Substitutions in a minibinder against Immunity protein 8

The target is Immunity protein 8 from Bacillales, or possibly one domain of it.

Target sequence: MIIPVLKGIDFVGDPKEQMNFNVRATAYISEENDKGADCFHFQVISPEYLAEFLSENNVFDGRATFIVSKFDLASLELEVNKILKDCIRPTWDEVGKAINRHLRWEYDNIEYMSSEELQTRVELDE

Starting minibinder sequence: MINMKQEEYKEEAEKLIEEISKEFGISKEEVEEIVENVKKKLEERGYPVENLPPLLEFYRRLLRVQNQ

Predicted complex (target, then binder):
């Protein structure tokens, strides 16, 4: 069984003391002894940001999103770790797919495209 | 044009390796080894790594996050 470990969360920008924010984030996740990591993207939004968005748009797609009362790293790490506890699988590919139900795995679309591209190339070479 | 672009990528990669080595006290050889291992894992997954600078920028970000 492969156990995913949160190596850290990286943010694009800093809301500082803003009440209205949408911060993009990346969770770095890999096996304990892996010196690399895979990226799992999400966003962190305030209720004020969500309310403003909905004033102009009928629907907000909430996938890979945390709606938070305040911007707090420790709380976000706790929430990501709760997700990871339910993502233990026999292979890393299965772990990545399990996490991808909650966060956006960087290799989800690339894996599909690469497999199809490789399959097509093999068929043409024959 | 492709040759000039690839030469720019090589120069950028060398600069990034040096910067990472100095920032984190990791030898240039160790930085190269870790990044090569990450590249090999990506290639095994069917994801070719055409240019090193994005992978080196990723590794730098990972190290910064781990040293918070």
């Amino acid at each position: 069984m492969i156990i995913p470990v949160l190596k850290g969360i990286d943010f694009v920008g800093d809301p500082k003391e803003q009440m209205n924010f949408n911060v993009r984030a990346t969770a770095y996740i890999s096996e304990e002894n892996d010196k690399g990591a895979d990226c799992f993207h999400f966003q962190v939004i305030s209720p004020e940001y969500l309310a403003e968005f909905l004033s102009e748009n009928n629907v907000f797609d909430g996938r890979a999103t945390f709606i938070v009362s305040k911007f707090d790293l420790a709380s976000l790490e706790l929430e990501v770790n709760k997700i990871l506890k339910d993502c233990i699988r026999p292979t890393w590919d299965e772990v990545g797919k399990a996490i991808n139900r909650h966060l956006r795995w960087e290799y989800d679309n690339i894996e599909y495209m690469s497999s199809e591209e490789l399959q097509t190339r093999v068929e043409l070479d024959e | 044009m492709i040759n000039m672009k690839q030469e720019e990528y090589k120069e950028e990669a060398e600069k990034l390796i040096e910067e990472i080595s100095k920032e984190f006290g990791i030898s240039k050889e160790e930085v190269e080894e870790i990044v090569e291992n990450v590249k090999k894992k990506l290639e095994e997954r069917g994801y070719p790594v055409e240019n090193l600078p994005p992978l080196l920028e990723f590794y730098r970000r990972l190290l910064r996050v781990q040293n918070q």

All structures and outcomes here are computed rather than measured, so each statement about binding is a prediction from a modelled interface.

R61W, in helix 3 of the binder, is predicted to impair binding severely. In the starting design, Arg61 forms a salt bridge with the target's Asp10, which a bulky, neutral tryptophan cannot do. The mutant cannot be placed reliably on the target, so blaming the lost charge or the added bulk is only an inference. The starting design remains the template, the best design so far and the basis of the next mutant.

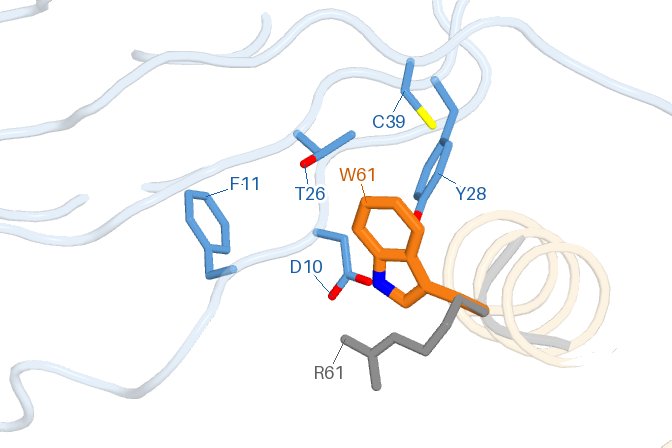
R61W overlaid on the earlier pose near target Asp10 and Tyr28, with the old side chain in gray, the new one in orange and target residues in blue. Throughout, dashed lines are the polar contacts of just the one model drawn; some don't hold up in repeat predictions, and the text doesn't count them.

With V38K in helix 2, binding is expected to increase relative to the template. Valine only grazes the target's Gly36, whereas lysine forms a salt bridge with target Glu106 and hydrogen bonds to Tyr107 and the Ala37 backbone. Nearby, binder Lys41 switches from target Asp34 to Asp38, and binder Arg45 leaves Asp38 for Asp93 and Trp105. A long, positive side chain probably makes better use of this acidic surface. V38K is carried forward.

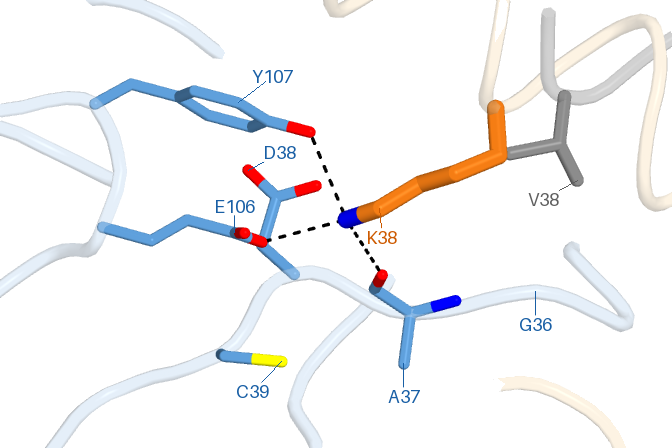
V38K with target Gly36, Ala37, Glu106 and Tyr107.

For K41V, the predicted direction of binding is downward. The binder's Lys41, on helix 2, pairs with target Asp38, while the short, neutral valine finds no lasting partner. The binder shifts, and its Arg45 takes over Asp38 at the expense of target Asp93 and Trp105. It seems that one basic residue cannot cover for two here, and the template keeps Lys41.

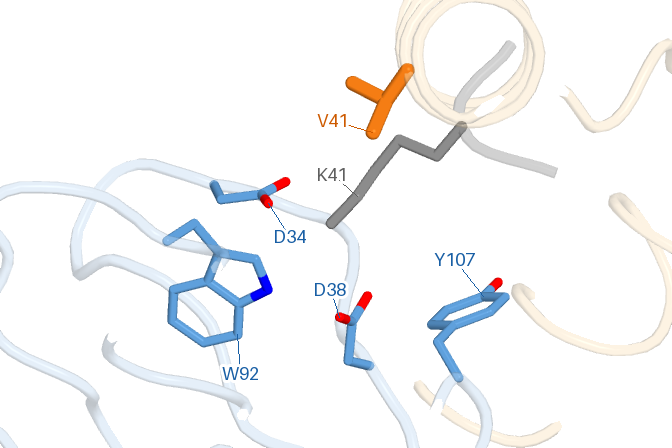
K41V with target Asp34, Asp38, Trp92 and Tyr107.

L62Y appears, in the model, to weaken binding greatly. Leu62 in helix 3 rests against the target's Tyr28, Gly36 and Ala37. Tyrosine keeps these neighbours, reaches target Lys7 and Lys35, and hydrogen bonds to the backbone of Lys35 and Gly36. Binder Lys41 regains target Asp34, while binder Gln66 loses touch with Lys7. These contacts do not explain so large a drop, although fitting the bigger ring could carry a cost. Leucine stays.

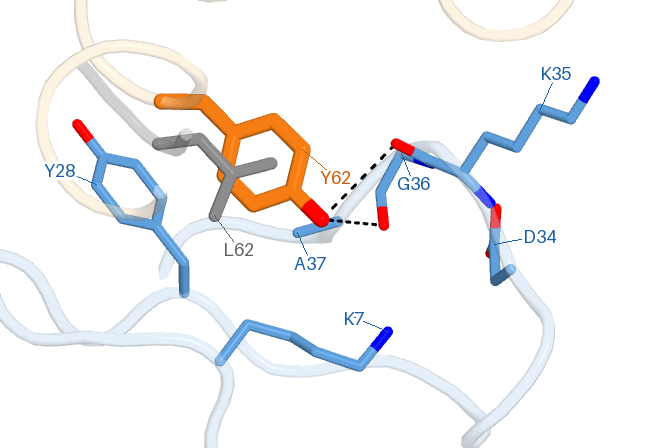
L62Y with target Lys7, Tyr28, Lys35, Gly36 and Ala37.

Once I34V is introduced, binding is expected to rise above that of the template. Both side chains at this helix 2 position lie against the target's Lys35, and valine is just one carbon smaller. The binder resettles, its Lys41 moving from target Asp38 to Asp34 and its Lys38 giving up the hydrogen bond to target Tyr107. The smaller residue may let the helix sit more comfortably, though the contacts give no clear reason. The template now carries V38K+I34V.

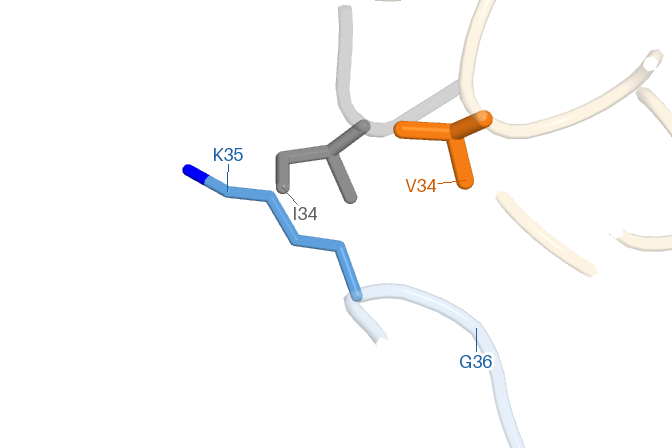
I34V with target Lys35 and Gly36.

V65L sends predicted binding sharply downward. Val65 in helix 3 fits against the target's Gly8, Asp10 and Tyr28, and leucine retains only the last two. As the binder moves, its Lys41 picks up target Asp38, and its Lys38 trades a salt bridge with that aspartate for a hydrogen bond to Tyr107. Glycine leaves the target strand's backbone exposed, and a compact valine plausibly lies closer to it than a longer leucine can. Val65 is retained.

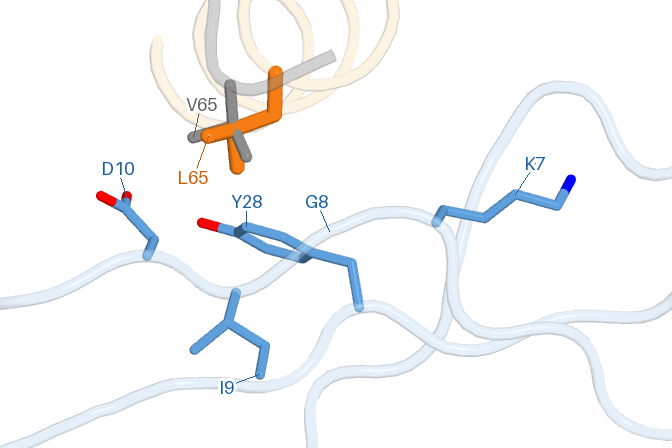
V65L with target Gly8, Ile9, Asp10 and Tyr28.

E30R is predicted to have essentially no effect on binding. Glu30 in helix 2 forms a salt bridge with the target's Lys35, and arginine puts a positive charge beside that lysine instead. The binder adjusts, with its Lys38 hydrogen bonding to target Tyr107, its Lys41 moving from Asp34 to Asp38, and its Tyr47 meeting Ile110. Either the original pair contributes little or the rearrangement makes up for it. The template is unchanged.

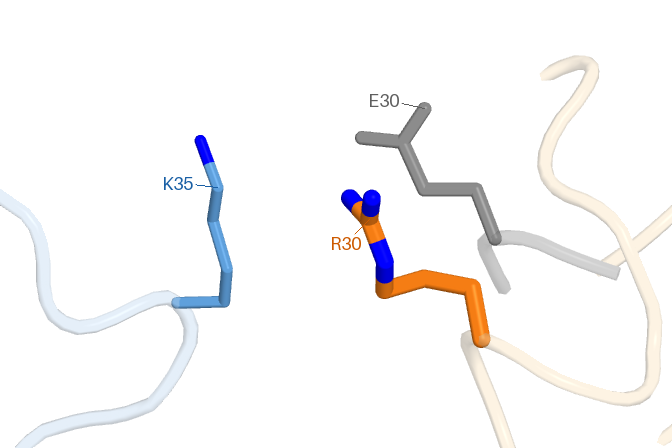
E30R beside target Lys35.

With F58L in helix 3, binding is expected to strengthen relative to the template. Phenylalanine touches the target's Tyr28, Ala37 and Cys39, and leucine only Tyr28. Elsewhere, however, binder Arg45 gains target Trp92, binder Leu62 gains Lys7, and binder Val65 exchanges Tyr28 for Ile9. Removing the ring may allow these neighbours to settle better. The predicted gain comes even though binder Arg61 loses its salt bridge to target Asp10. The template becomes V38K+I34V+F58L.

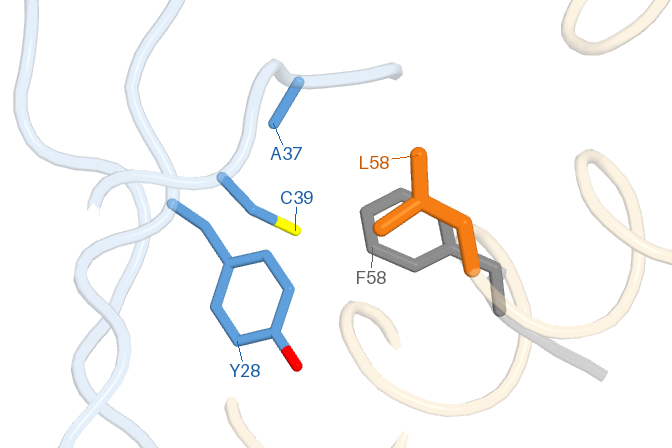
F58L with target Tyr28, Ala37 and Cys39.

For M1G, predicted binding moves in neither direction. This is the binder's N-terminal loop, where neither methionine nor glycine makes a persistent contact with the target, so removing the side chain presumably takes nothing from the interface. The template keeps Met1.

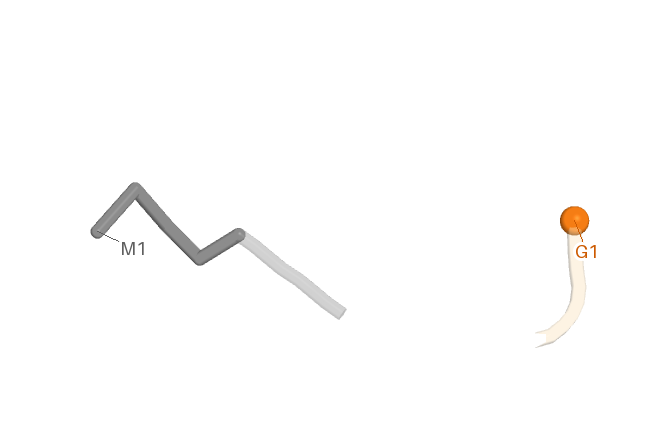
M1G with the old binder overlaid on the new pose and no target residue near enough to draw.

Q66M appears to impair the modelled binding. Gln66, near the end of helix 3, hydrogen bonds to the backbone of the target's Lys7. Methionine still touches Lys7 but has no side-chain amide to make that bond. Binder Lys38 and Leu62 gain packing against target Tyr107 and Ala37, respectively, while binder Arg45 loses Trp92. The added packing probably fails to replace a specific polar interaction, and glutamine stays.

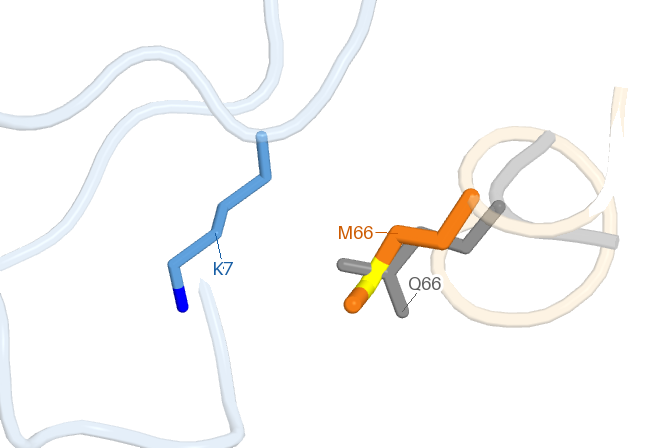
Q66M beside target Lys7.

When G46N is made, binding is expected to stay level with the template. Gly46, in the loop after helix 2, only brushes the target's Tyr112, and asparagine makes fuller contact with it. Meanwhile binder Leu58 slips from target Tyr28 to Cys39. The new loop contact may be worth little, or may be offset by that exchange. The substitution is not carried forward.

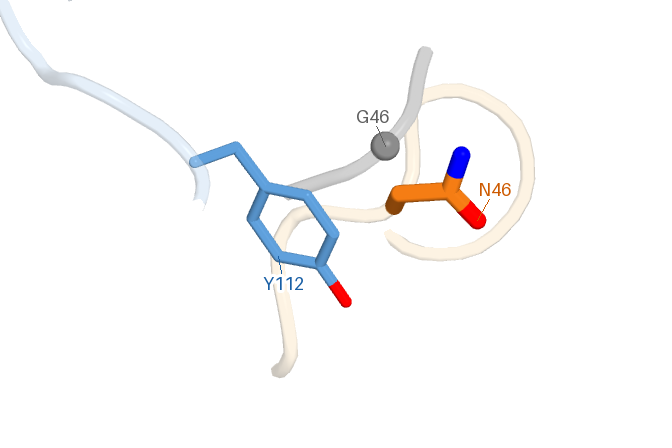
G46N beside target Tyr112.

For R45K, the computed change in binding is downward. Arg45 in helix 2 both pairs with the target's Asp38 and leans against Trp92, whereas lysine turns to target Asp93 and Ile110. In the shifted complex, binder Lys38 gains target Glu106 and Tyr107, but binder Lys41, Leu58 and Leu62 lose Glu31, Tyr28 and Lys7, respectively. Since the charge is conserved, the difference probably lies in arginine's reach and flat guanidinium group, which suit a carboxylate beside an aromatic ring. Arg45 remains.

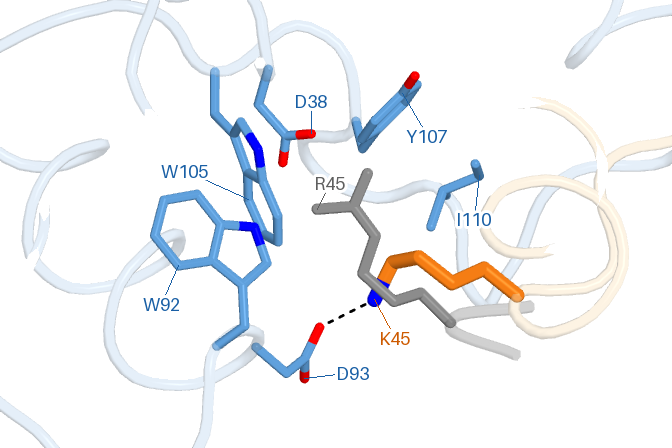
R45K with target Asp38, Trp92, Asp93 and Ile110.

P54L is predicted to weaken binding, although neither residue at this helix 3 position holds a contact with the target. The binder repositions: its Arg45 abandons target Asp38 and Trp92 for Asp93, its Leu58 leaves Tyr28, and its Lys38 gains Glu106 and Tyr107. Proline restricts the backbone and may help set how helix 3 lies, which would make the effect indirect. The template keeps Pro54.

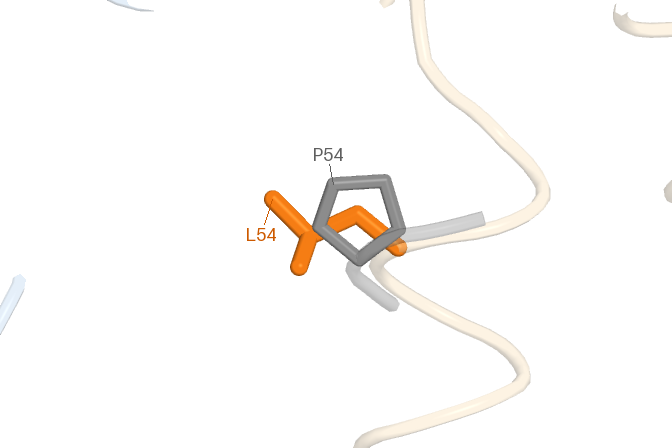
P54L, with no target residue close enough to show.

With R61Y, binding is expected to fall far below that of the template, and the mutant has no dependable placement on the target. In this template, Arg61 on helix 3 merely skims the target's Tyr28 and no longer pairs with Asp10, so a broken salt bridge cannot account for both this result and R61W. A likelier common cause is that a large aromatic ring fits poorly here. Arginine is retained.

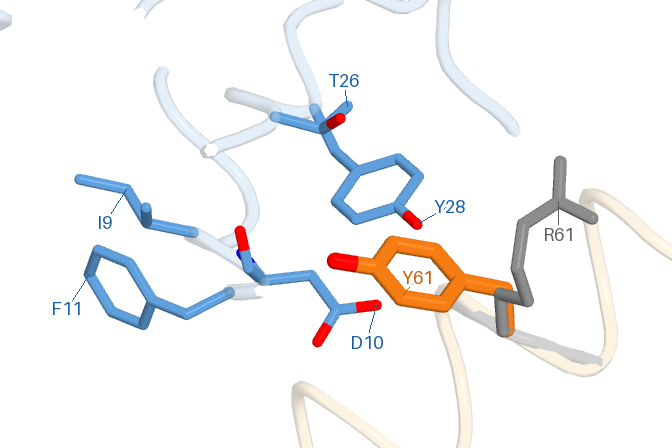
R61Y overlaid on the earlier pose near target Asp10, Phe11, Thr26 and Tyr28.

V34L moves predicted binding downward. Leucine, like valine, sits against the target's Lys35 from helix 2. However, binder Glu30 loses its salt bridge to that lysine and binder Gln66 loses its bond to the target's Lys7 backbone, while binder Arg61 gains a hydrogen bond to Tyr28. Valine has now outranked both isoleucine and leucine, which suggests that space at this position is limited. Val34 stays.

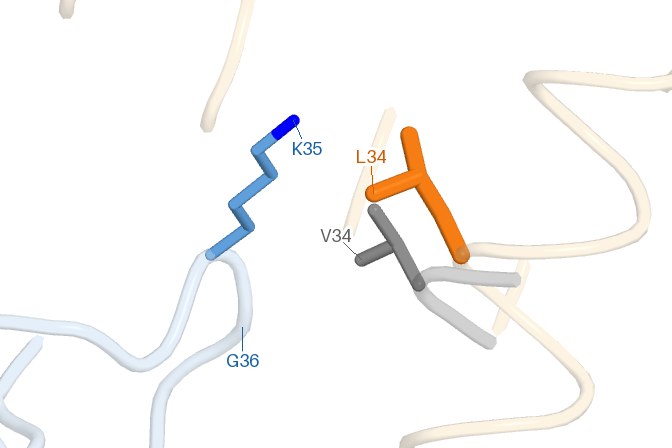
V34L with target Lys35 and Gly36.

P48I appears to reduce binding in the model. Pro48, in the loop between helices 2 and 3, has no regular partner on the target. Isoleucine reaches target Gln119, but binder Arg45 comes away from target Trp92. The proline may hold the loop in a shape that supports the neighbouring interface, and it remains in the template.

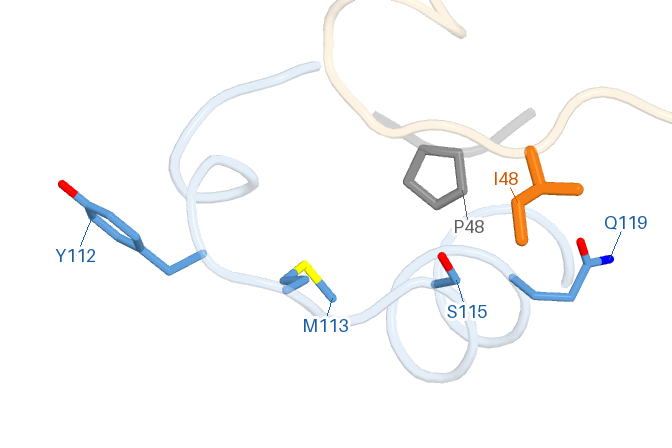
P48I with target Tyr112, Met113, Ser115 and Gln119.

With M1F, binding is expected to remain about level with the template. Phenylalanine at the binder's N-terminus engages the target no more than methionine does, and the loss of contact between binder Val65 and target Ile9 has no evident cost. As with glycine, the position seems indifferent to side-chain size. The template is left as it is.

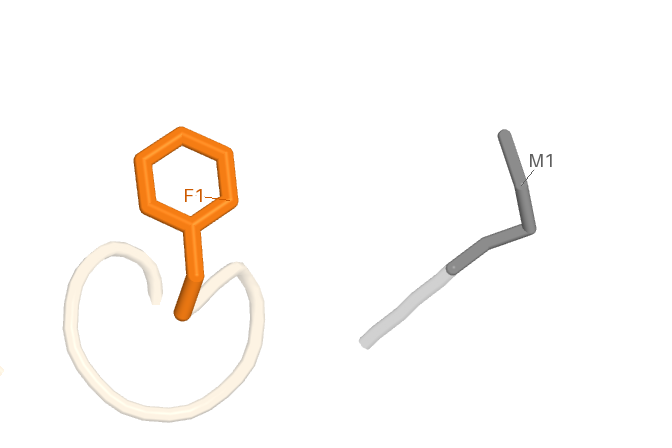
M1F with the old binder overlaid on the new pose and no target residue within drawing range.

The best design overall is V38K+I34V+F58L. Its interface is modelled with confidence, and it is predicted to bind far better than the starting design.

Final sequence: MINMKQEEYKEEAEKLIEEISKEFGISKEEVEEVVENKKKKLEERGYPVENLPPLLELYRRLLRVQNQ

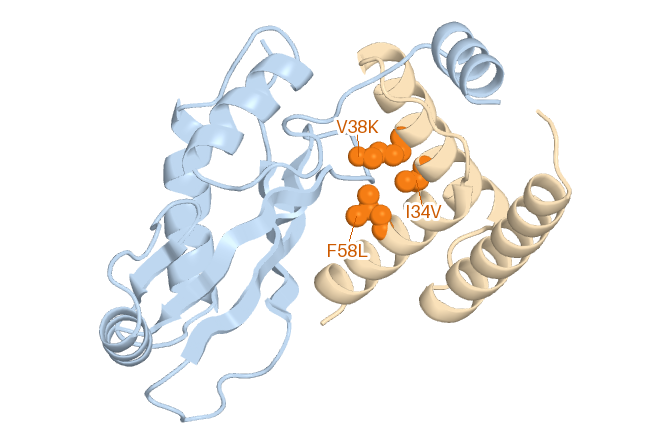
The final complex, with the target in pale blue, the binder in pale orange, and the substituted binder side chains Val34, Lys38 and Leu58 as orange spheres.

The predictions favor a binder that presents long, basic side chains from helix 2 to the target's acidic surface. In the final model, binder Lys38 pairs with target Asp38 and hydrogen bonds to the Ala37 backbone, binder Lys41 pairs with target Glu31 and Asp34, and binder Arg45 engages target Asp38 and Trp92. The acidic partners vary between mutants, but lysine is preferred to valine at both 38 and 41, and arginine to lysine at 45. Against target Lys35, a small valine is favored at binder position 34, while the salt bridge from binder Glu30 seems dispensable. Binder Leu42 and Tyr47 cover target Tyr107, though neither has been varied.

On helix 3, the predictions favor modest aliphatic side chains: leucine at binder positions 58 and 62 against target Tyr28, and valine at 65 along the target strand from Gly8 to Asp10. Binder position 66 does better with glutamine, which can hydrogen bond to the backbone of target Lys7, than with methionine.

The substitutions to avoid in the binder are aromatic rings at 58, 61 and 62, larger side chains at 34 and 65, and bulky hydrophobic replacements for Pro48 and Pro54. Those tried at positions 1 and 46 make little difference. Extra contacts alone are a poor guide on this target, where predicted binding benefits most from well-placed positive charge and compact hydrophobic packing.